Side-chain changes in an antibody Fv modelled against dethiobiotin synthetase BioD

The starting design is an antibody Fv that sits across a largely helical face of the ATP-dependent dethiobiotin synthetase BioD from Enterobacterales. All structures and outcomes here are model predictions, and none has been checked by experiment.

Target: MKNCWFITGTDTDAGKTVATCGLLQAAAQRGWRAAGYKPVASGAEMTAEGLRNRDGLLLQRYSLSGLHYAEINPLTFAEATSPHIVSQAENRPVTAQAMSAGLQHLKTKADWIAVEGAGGWFTPLGEGFLYPEWVIREQLPVILVVGMKLGCINHALLTAEAIQASGQVLAAG

Starting design: VH: QVQLVQSGAEVRKPGASVKVSCKASGDRFRDQAFSWVRQAPGQGLEWMGGIIPEIDLINYAQAFQGRVTITANESTSTAYMELSSLRSEDTAIYYCARALDFPFIIDYWGAGTLVTVSS VL: DIQMTQSPSTLSASIGDRVTITCRASEGVKSNLAWYQQKPGKAPKLLIYKASSLQSGAPSRFSGSGSGTDFTLTISSLQPDDFATYYCQQGLNLPDTFGGGTKLEIK

Structure prediction before any mutation:
Amino acid sequence: MKNCWFITGTDTDAGKTVATCGLLQAAAQRGWRAAGYKPVASGAEMTAEGLRNRDGLLLQRYSLSGLHYAEINPLTFAEATSPHIVSQAENRPVTAQAMSAGLQHLKTKADWIAVEGAGGWFTPLGEGFLYPEWVIREQLPVILVVGMKLGCINHALLTAEAIQASGQVLAAG
Amino acid sequence: QVQLVQSGAEVRKPGASVKVSCKASGDRFRDQAFSWVRQAPGQGLEWMGGIIPEIDLINYAQAFQGRVTITANESTSTAYMELSSLRSEDTAIYYCARALDFPFIIDYWGAGTLVTVSS
Amino acid sequence: DIQMTQSPSTLSASIGDRVTITCRASEGVKSNLAWYQQKPGKAPKLLIYKASSLQSGAPSRFSGSGSGTDFTLTISSLQPDDFATYYCQQGLNLPDTFGGGTKLEIK
């Protein structure tokens, strides 16, 4: 009943947003009501309408119309540092509950969802809370985006093995 | 100040292809988003697609999907739009335009390239 | 696609008049709305961005207002240089869409 995918990268943030936007466009072209979801983002910029992250804005642009920014990116932080650090500093903890609530809300509006991760597969979100733990809880199939740098094949294979060991379905990007 | 210099007018027969170039002067080609917008004689503005060269993110309007190819060359600061399988209704002025990465609003337009498709 | 409906399609007004052009989006676009001016034979030029922000170099007689679905471009005192066609545009969701244009004719 759900077309809901988690997009992650290797040890850099290269290409996750490009891949996510490409998938959203492809899904929309096939007639799906596609939405992007970036539950947690840092390095956001203050605007007249609130904090905005570039990736979140791109996902909104490539999503079905009528979605508010906060439906795309509910946990937004200004400092360009890891989510577990900035969330503590702003006293706005990242919780699996909040991330799951946002995803369930999008499922009421979209029938195809691409969830964009932050950082790499093992990105810390809070004390004792890593991104894969939420992905496993939600049982999301995973798409691994591989960068073009030298040695990317080795990093991709190591990341793919970690994803498959968690029991998730892996598709190459 | 940015300037967008487009290639010159083109005449083509139906079924042919045309490739229009748009050279951006000034710094920050990588940091910009570029759109292609056309205007048929006496008609309004129609968005064809765009590119963010920094991340090679490309999108096409559905009406042009399969016929349009948008590319960029960072080393020459040039964006390109190629339209294939031309028809007489493709006769139009083709603008390249710089869009702010956020909020994706066009803030500067090239002078346009007239493409005439006639048998 | 978000449809942008402009009205009127043609407007005649005298120098010194206050002129109002409207733009309606088929779905909410918040403040992601721009206004362009296009003179015959020329490329469009940005006048207003983010619904109400005046572009640098644009005359202060131009103003924009609105949010969500209903937007207005106002010229407080029409000048001869304002003879042009005006377009609104949203960029919140792909594809970017433009209104059909309002041709302003000066009498």
């Amino acid at each position: 009943m759900k077309n809901c995918w988690f997009i992650t990268g290797t040890d850099t943030d290269a290409g996750k947003t490009v891949a996510t936007c490409g998938l959203l466009q492809a899904a929309a072209q096939r007639g799906w009501r596609a939405a992007g979801y970036k539950p947690v983002a840092s390095g956001a910029e203050m605007t007249a309408e609130g904090l905005r992250n570039r990736d979140g804005l791109l996902l909104q642009r490539y999503s079905l119309s009528g979605l508010h920014y906060a439906e795309i990116n509910p946990l937004t932080f200004a400092e360009a540092t890891s989510p577990h650090i900035v969330s503590q500093a702003e006293n706005r903890p990242v919780t699996a509950q909040a991330m799951s609530a946002g995803l369930q809300h999008l499922k009421t509006k979209a029938d195809w969802i691409a969830v964009e991760g932050a950082g790499g597969w093992f990105t810390p979100l809070g004390e004792g809370f890593l991104y894969p733990e939420w992905v496993i809880r939600e049982q999301l199939p995973v798409i691994l985006v591989v960068g073009m740098k030298l040695g990317c094949i080795n990093h991709a294979l190591l990341t793919a093995e970690a994803i498959q060991a968690s029991g998730q379905v892996l598709a190459a990007g | 100040q940015v300037q967008l210099v487009q290639s010159g007018a083109e005449v083509r027969k139906p079924g042919a292809s045309v490739k229009v170039s748009c050279k951006a002067s000034g710094d920050r080609f990588r940091d910009q988003a570029f759109s292609w917008v056309r205007q048929a004689p006496g008609q309004g503005l129609e968005w064809m697609g765009g590119i963010i060269p920094e991340i090679d993110l490309i999108n096409y309007a559905q009406a042009f999907q399969g016929r349009v190819t948008i590319t960029a060359n960072e080393s020459t600061s040039t964006a390109y739009m190629e339209l294939s399988s031309l028809r007489s209704e493709d006769t139009a002025i083709y603008y390249c335009a710089r869009a702010l990465d956020f909020p994706f609003i066009i803030d500067y337009w090239g002078a346009g390239t007239l493409v005439t498709v006639s048998s | 696609d978000i449809q942008m409906t402009q009205s009127p399609s043609t407007l005649s007004a005298s120098i010194g008049d206050r002129v109002t052009i409207t733009c309606r989006a088929s779905e909410g676009v918040k403040s992601n709305l721009a206004w362009y001016q296009q003179k015959p034979g020329k490329a469009p030029k940005l006048l207003i961005y983010k619904a109400s922000s005046l572009q640098s170099g644009a005359p202060s007689r131009f103003s924009g207002s609105g949010s969500g679905t209903d937007f207005t471009l106002t010229i407080s005192s029409l000048q001869p240089d304002d003879f042009a066609t005006y377009y609104c545009q949203q960029g919140l969701n792909l594809p970017d869409t433009f209104g059909g244009g309002t041709k302003l004719e000066i009498k």

Numbering is sequential along each chain, and binder residues are labelled heavy or light. CDR-H2 covers target V18, C21 and Y62, while CDR-H3 lies against target L57 and L58. Heavy E54 and D101 form salt bridges with target R54. CDR-L3 holds target R61 through backbone hydrogen bonds and a salt bridge, and light K30 lies near the similarly charged target R52.

The first mutant is light S31I/L94F. Light S31 grazes target E49, while light L94 packs against target R61 and Y62 and shares a backbone hydrogen bond with R61. The result is a large predicted loss against the starting design, with no reliable placement of the Fv. Either larger side chain could crowd the interface, but their effects cannot be separated.

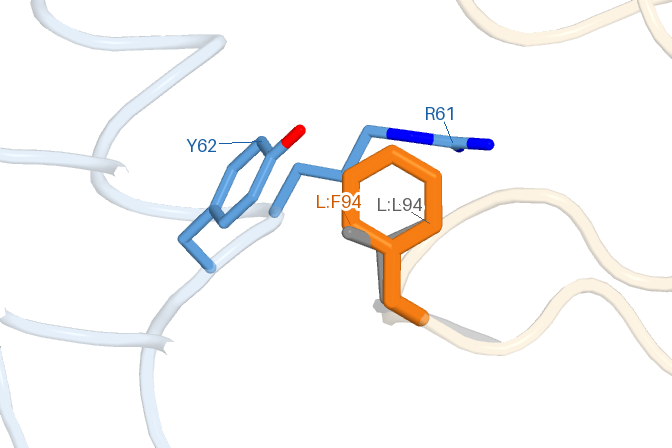
Light L94F beside target R61 and Y62, with the old side chain gray, the new one orange and target residues blue. Each close-up shows one of several predicted models, with close polar atoms joined by dashes; only those that persist from model to model count as bonds in the text.

Heavy L57F replaces a leucine nestled among target V18, C21, L58 and Y62. This mutant underperforms heavily in silico, and the model cannot settle on a binding mode. A rigid ring probably fits poorly where the smaller, branched leucine sits.

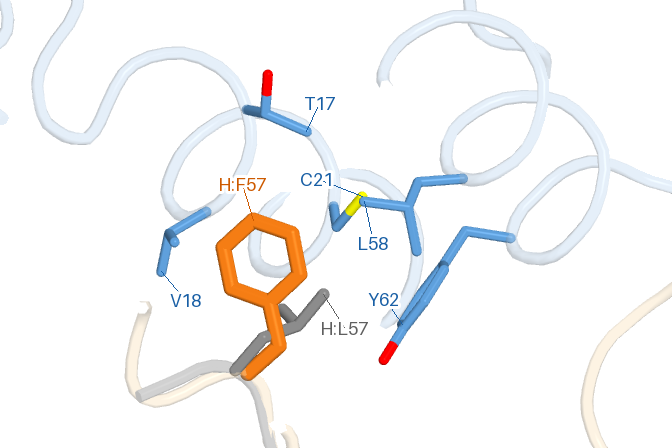
Heavy L57F, laid onto the earlier design's pose, with target V18, C21, L58 and Y62.

In heavy F102Y with light L94V, the phenylalanine being replaced touches target T47, R52 and L57, and the leucine touches target R61 and Y62. The predicted outcome is essentially unchanged, so neither change is kept. The tyrosine retains only target L57, while the valine preserves the leucine's contacts, suggesting that a smaller aliphatic group suffices there.

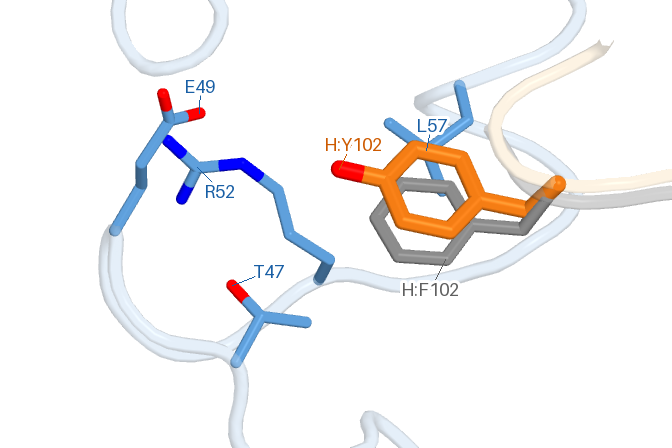
Heavy F102Y with target T47, E49, R52 and L57.

Heavy N59S shortens a residue that hydrogen-bonds to target Q25 and rests on target Y62. It outperforms the starting design in silico and becomes the best design so far. Serine keeps the Y62 contact but gives up the Q25 bond, so the contacts alone do not explain the gain.

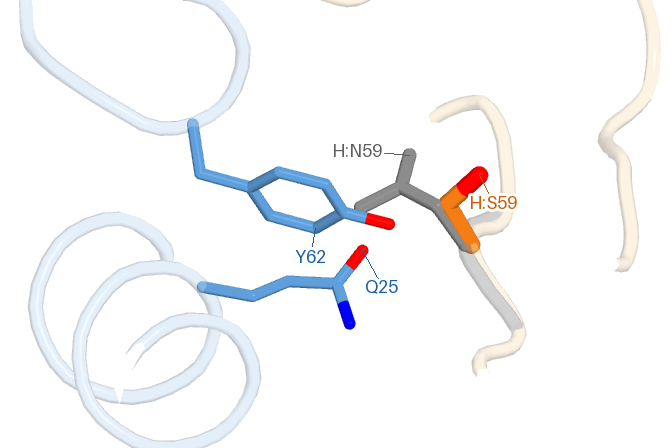
Heavy N59S with target Q25 and Y62.

Heavy F104Y adds a hydroxyl to a ring lying against target L58 and R61. It performs on a par with the best design so far and is not retained. Tyrosine makes the same contacts and its hydroxyl apparently finds no partner, while heavy F102 loses touch with target T47.

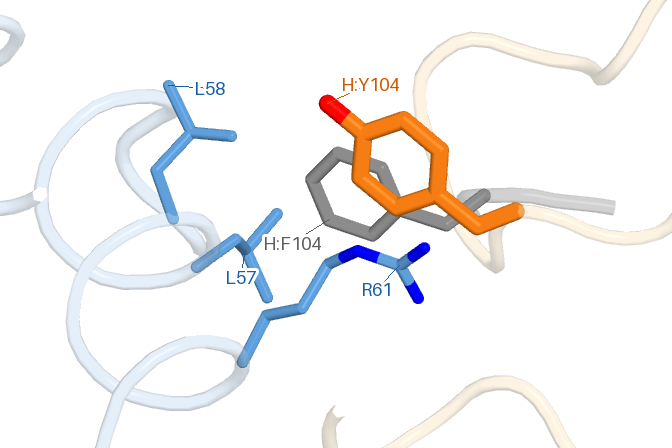
Heavy F104Y with target L57, L58 and R61.

Heavy S59T/D101S alters the serine on target Y62 and an aspartate paired with target R54. A predicted loss follows. Threonine adds a hydrogen bond to Y62, but the new serine only brushes R54, and heavy Q65 loses a hydrogen bond to target Q29. The missing salt bridge is a plausible cause, though it is not isolated.

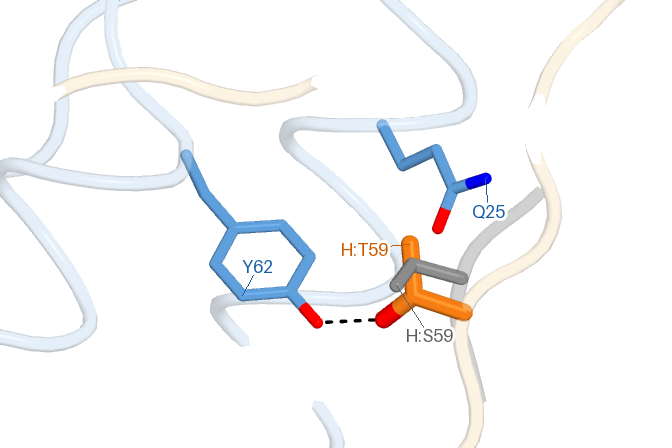
Heavy S59T with target Q25 and Y62.

Heavy F104P removes the ring from target L58 and R61, and the predicted outcome hardly moves. Proline makes no lasting contact. Heavy F102 gains target L58 while losing T47, which may compensate. The bridge from heavy D101 to target R54 also disappears, so its loss is not always costly. The phenylalanine stays.

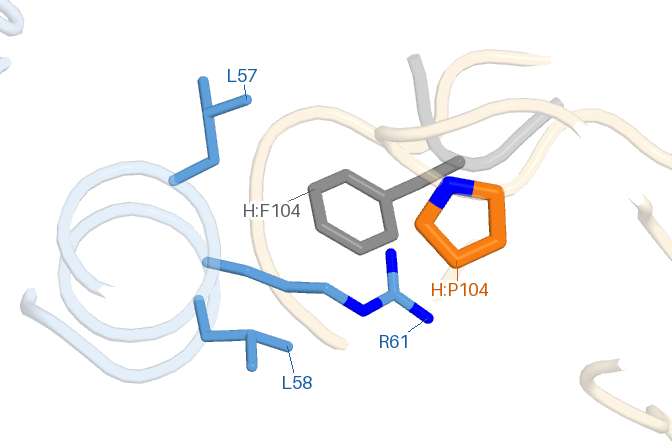
Heavy F104P with target L57, L58 and R61.

Heavy I52L reshapes a side chain at the fringe of target R54 and L58. The mutant ties with the best design so far and is set aside. Leucine does pack against L58, but this extra nonpolar contact seems to add little.

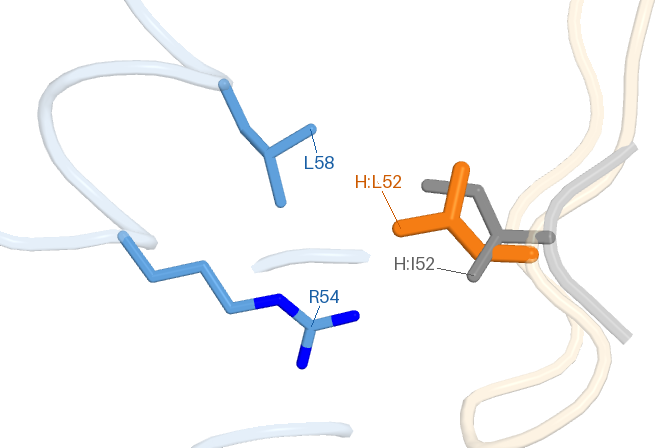
Heavy I52L with target R54 and L58.

The next mutant joins heavy D101S, at the salt bridge to target R54, with light S31W, at a serine that skims target E49. It underperforms in silico. Tryptophan lies against E49, while heavy S101 has no persistent contact. Both mutants containing heavy D101S fare worse, which suggests that the aspartate is useful, although each carries a second change.

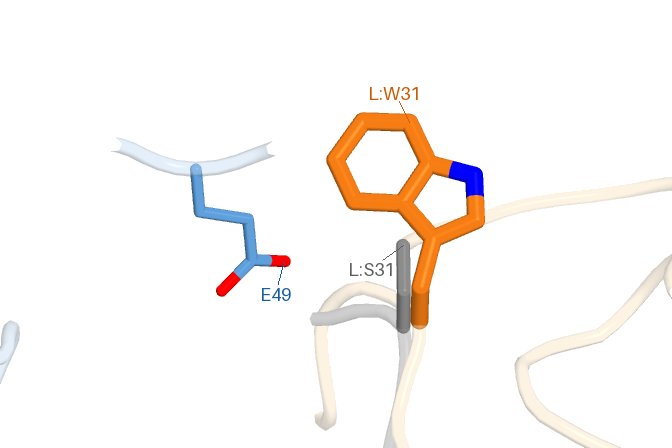
Light S31W with target E49.

Light K30E reverses the charge of a lysine that makes only glancing contact with target E49. This gives a predicted gain and is carried forward with heavy N59S. Glutamate forms a salt bridge with target R52 and hydrogen bonds to target Q60 and the Y69 backbone. Light S31 and E27 gain hydrogen bonds to target E49 and G66, respectively, and heavy F102 reaches target R54, while light N93 loses its bond to target S63. Pairing with the arginine within this polar network probably outweighs repulsion from the nearby E49.

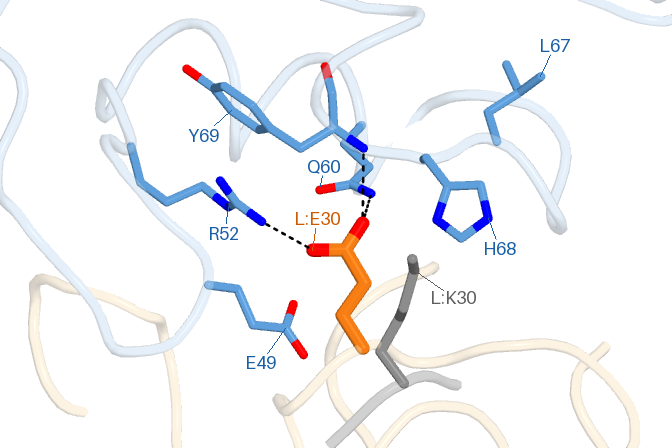
Light K30E with target E49, R52, Q60, H68 and Y69.

Heavy L57W enlarges the leucine that now contacts target C21 and Y62. The predicted loss is large. Tryptophan touches target V18, C21, G22, Y62 and I153 and hydrogen-bonds to Y62, yet these added contacts bring no benefit. As with phenylalanine, a bulky ring appears ill suited to the space.

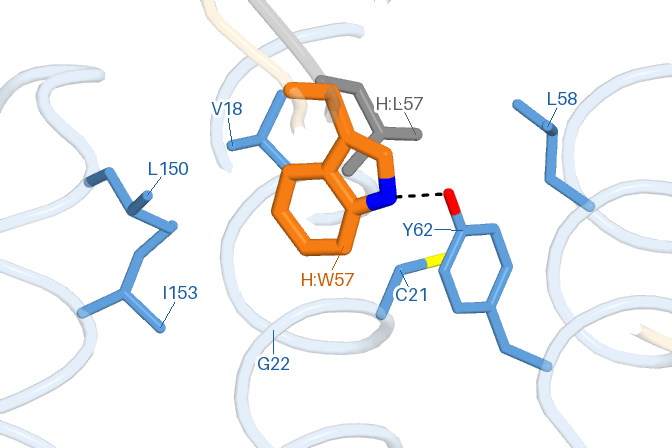
Heavy L57W with target V18, C21, G22, Y62 and I153.

Heavy I55T/light L94R changes the isoleucine on target V18 and the leucine on target R61 and Y62. The mutant underperforms the best design so far in silico. Both new residues keep those contacts, but arginine puts positive charge beside R61, and threonine offers V18 a more polar surface. Either could account for the loss.

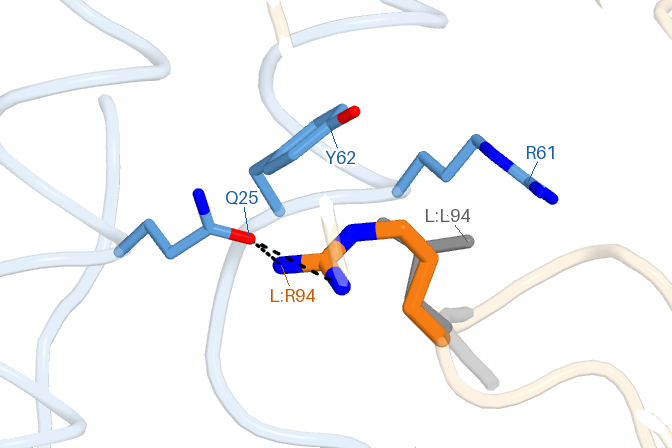
Light L94R with target Q25, R61 and Y62.

Heavy F102E substitutes an acid for the ring now touching target R54 and L57. No clear predicted difference emerges, and the change is dropped. Glutamate holds no stable contact despite the nearby arginines. Together with the tyrosine mutant, this suggests that the ring's packing contributes little.

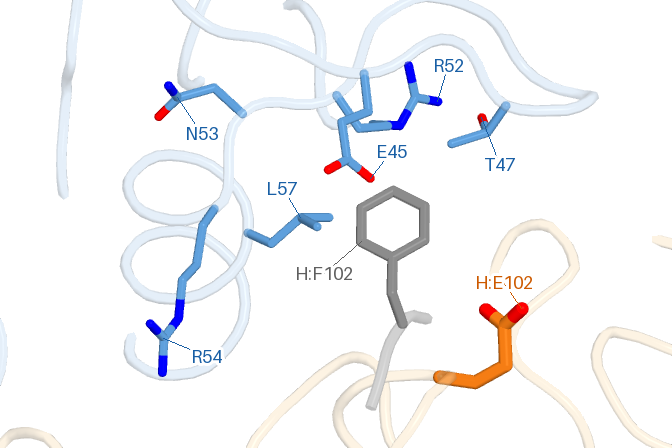
Heavy F102E with target T47, R52, R54 and L57.

Light E27A/L94V trims a glutamate that hydrogen-bonds to target S65 and the G66 backbone, along with the leucine on target R61 and Y62. The pair outperforms the best design so far in silico, and both changes are kept. Alanine scarcely reaches the target, valine preserves the leucine's contacts, and heavy S59 gains a hydrogen bond to Y62. Smaller side chains may let the Fv seat better, but neither change is tested alone.

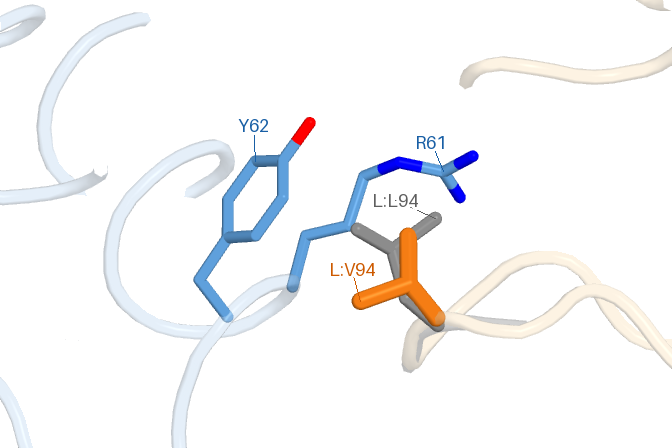
Light L94V with target R61 and Y62.

Light D96N neutralizes the aspartate that forms a salt bridge with target R61. A large predicted loss results, leaving no dependable model of the complex. Because asparagine is nearly the same size, the negative charge is probably what matters.

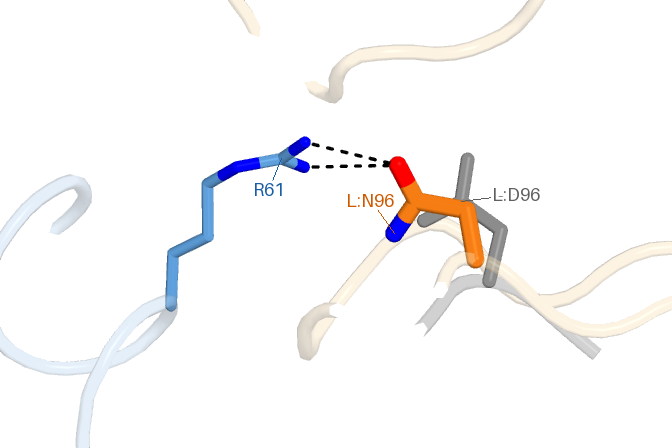
Light D96N with target R61.

Light N93Y replaces an asparagine that hydrogen-bonds to the backbone of target Q60 and touches target S65. It underperforms in silico. Tyrosine packs against target Q60, S65 and G66 and bonds to the G66 and L67 backbone instead. Meanwhile light E30 loses its contacts with target H68 and Y69, and light S31 its backbone bond to target E49. The ring may therefore dislodge neighbouring CDR-L1.

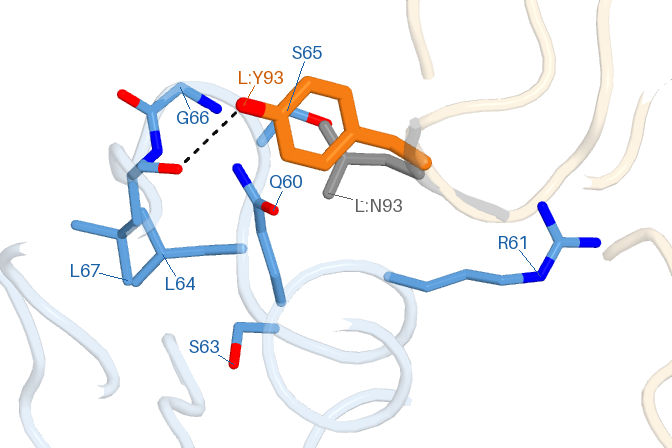
Light N93Y with target Q60, S65, G66 and L67.

The best design overall carries heavy N59S and light E27A/K30E/L94V. It outperforms the start by a wide margin in silico, and its interface is confidently predicted.

Final design: VH: QVQLVQSGAEVRKPGASVKVSCKASGDRFRDQAFSWVRQAPGQGLEWMGGIIPEIDLISYAQAFQGRVTITANESTSTAYMELSSLRSEDTAIYYCARALDFPFIIDYWGAGTLVTVSS VL: DIQMTQSPSTLSASIGDRVTITCRASAGVESNLAWYQQKPGKAPKLLIYKASSLQSGAPSRFSGSGSGTDFTLTISSLQPDDFATYYCQQGLNVPDTFGGGTKLEIK

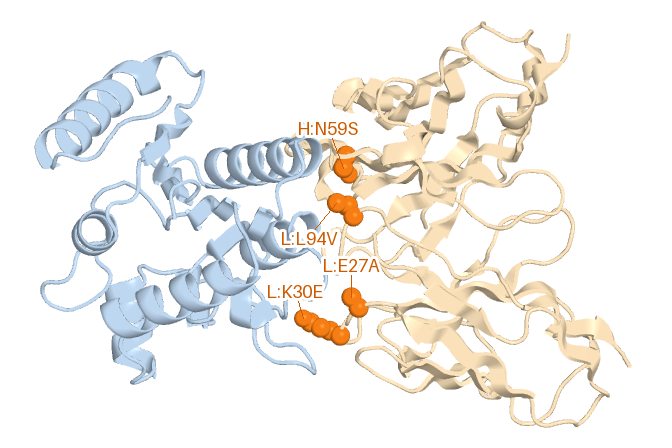
The final complex, with the target pale blue, the binder pale orange and side chains that differ from the start as orange spheres.

Against this target, the predictions favor acidic side chains facing its arginines: light D96 at R61, light E30 at R52 and, less certainly, heavy D101 at R54, which heavy E54 also engages. Around target C21 and Y62 they favor compact residues, with leucine at heavy 57, serine at heavy 59 and valine or leucine at light 94. Asparagine suits light 93, next to target Q60, while light 27 does not appear to need its hydrogen bonds. Heavy 102 and 104 tolerate varied side chains without improving. The predictions argue against aromatic rings at heavy 57 or light 93, against neutralizing light D96 and, more tentatively, against positive charge beside target R61.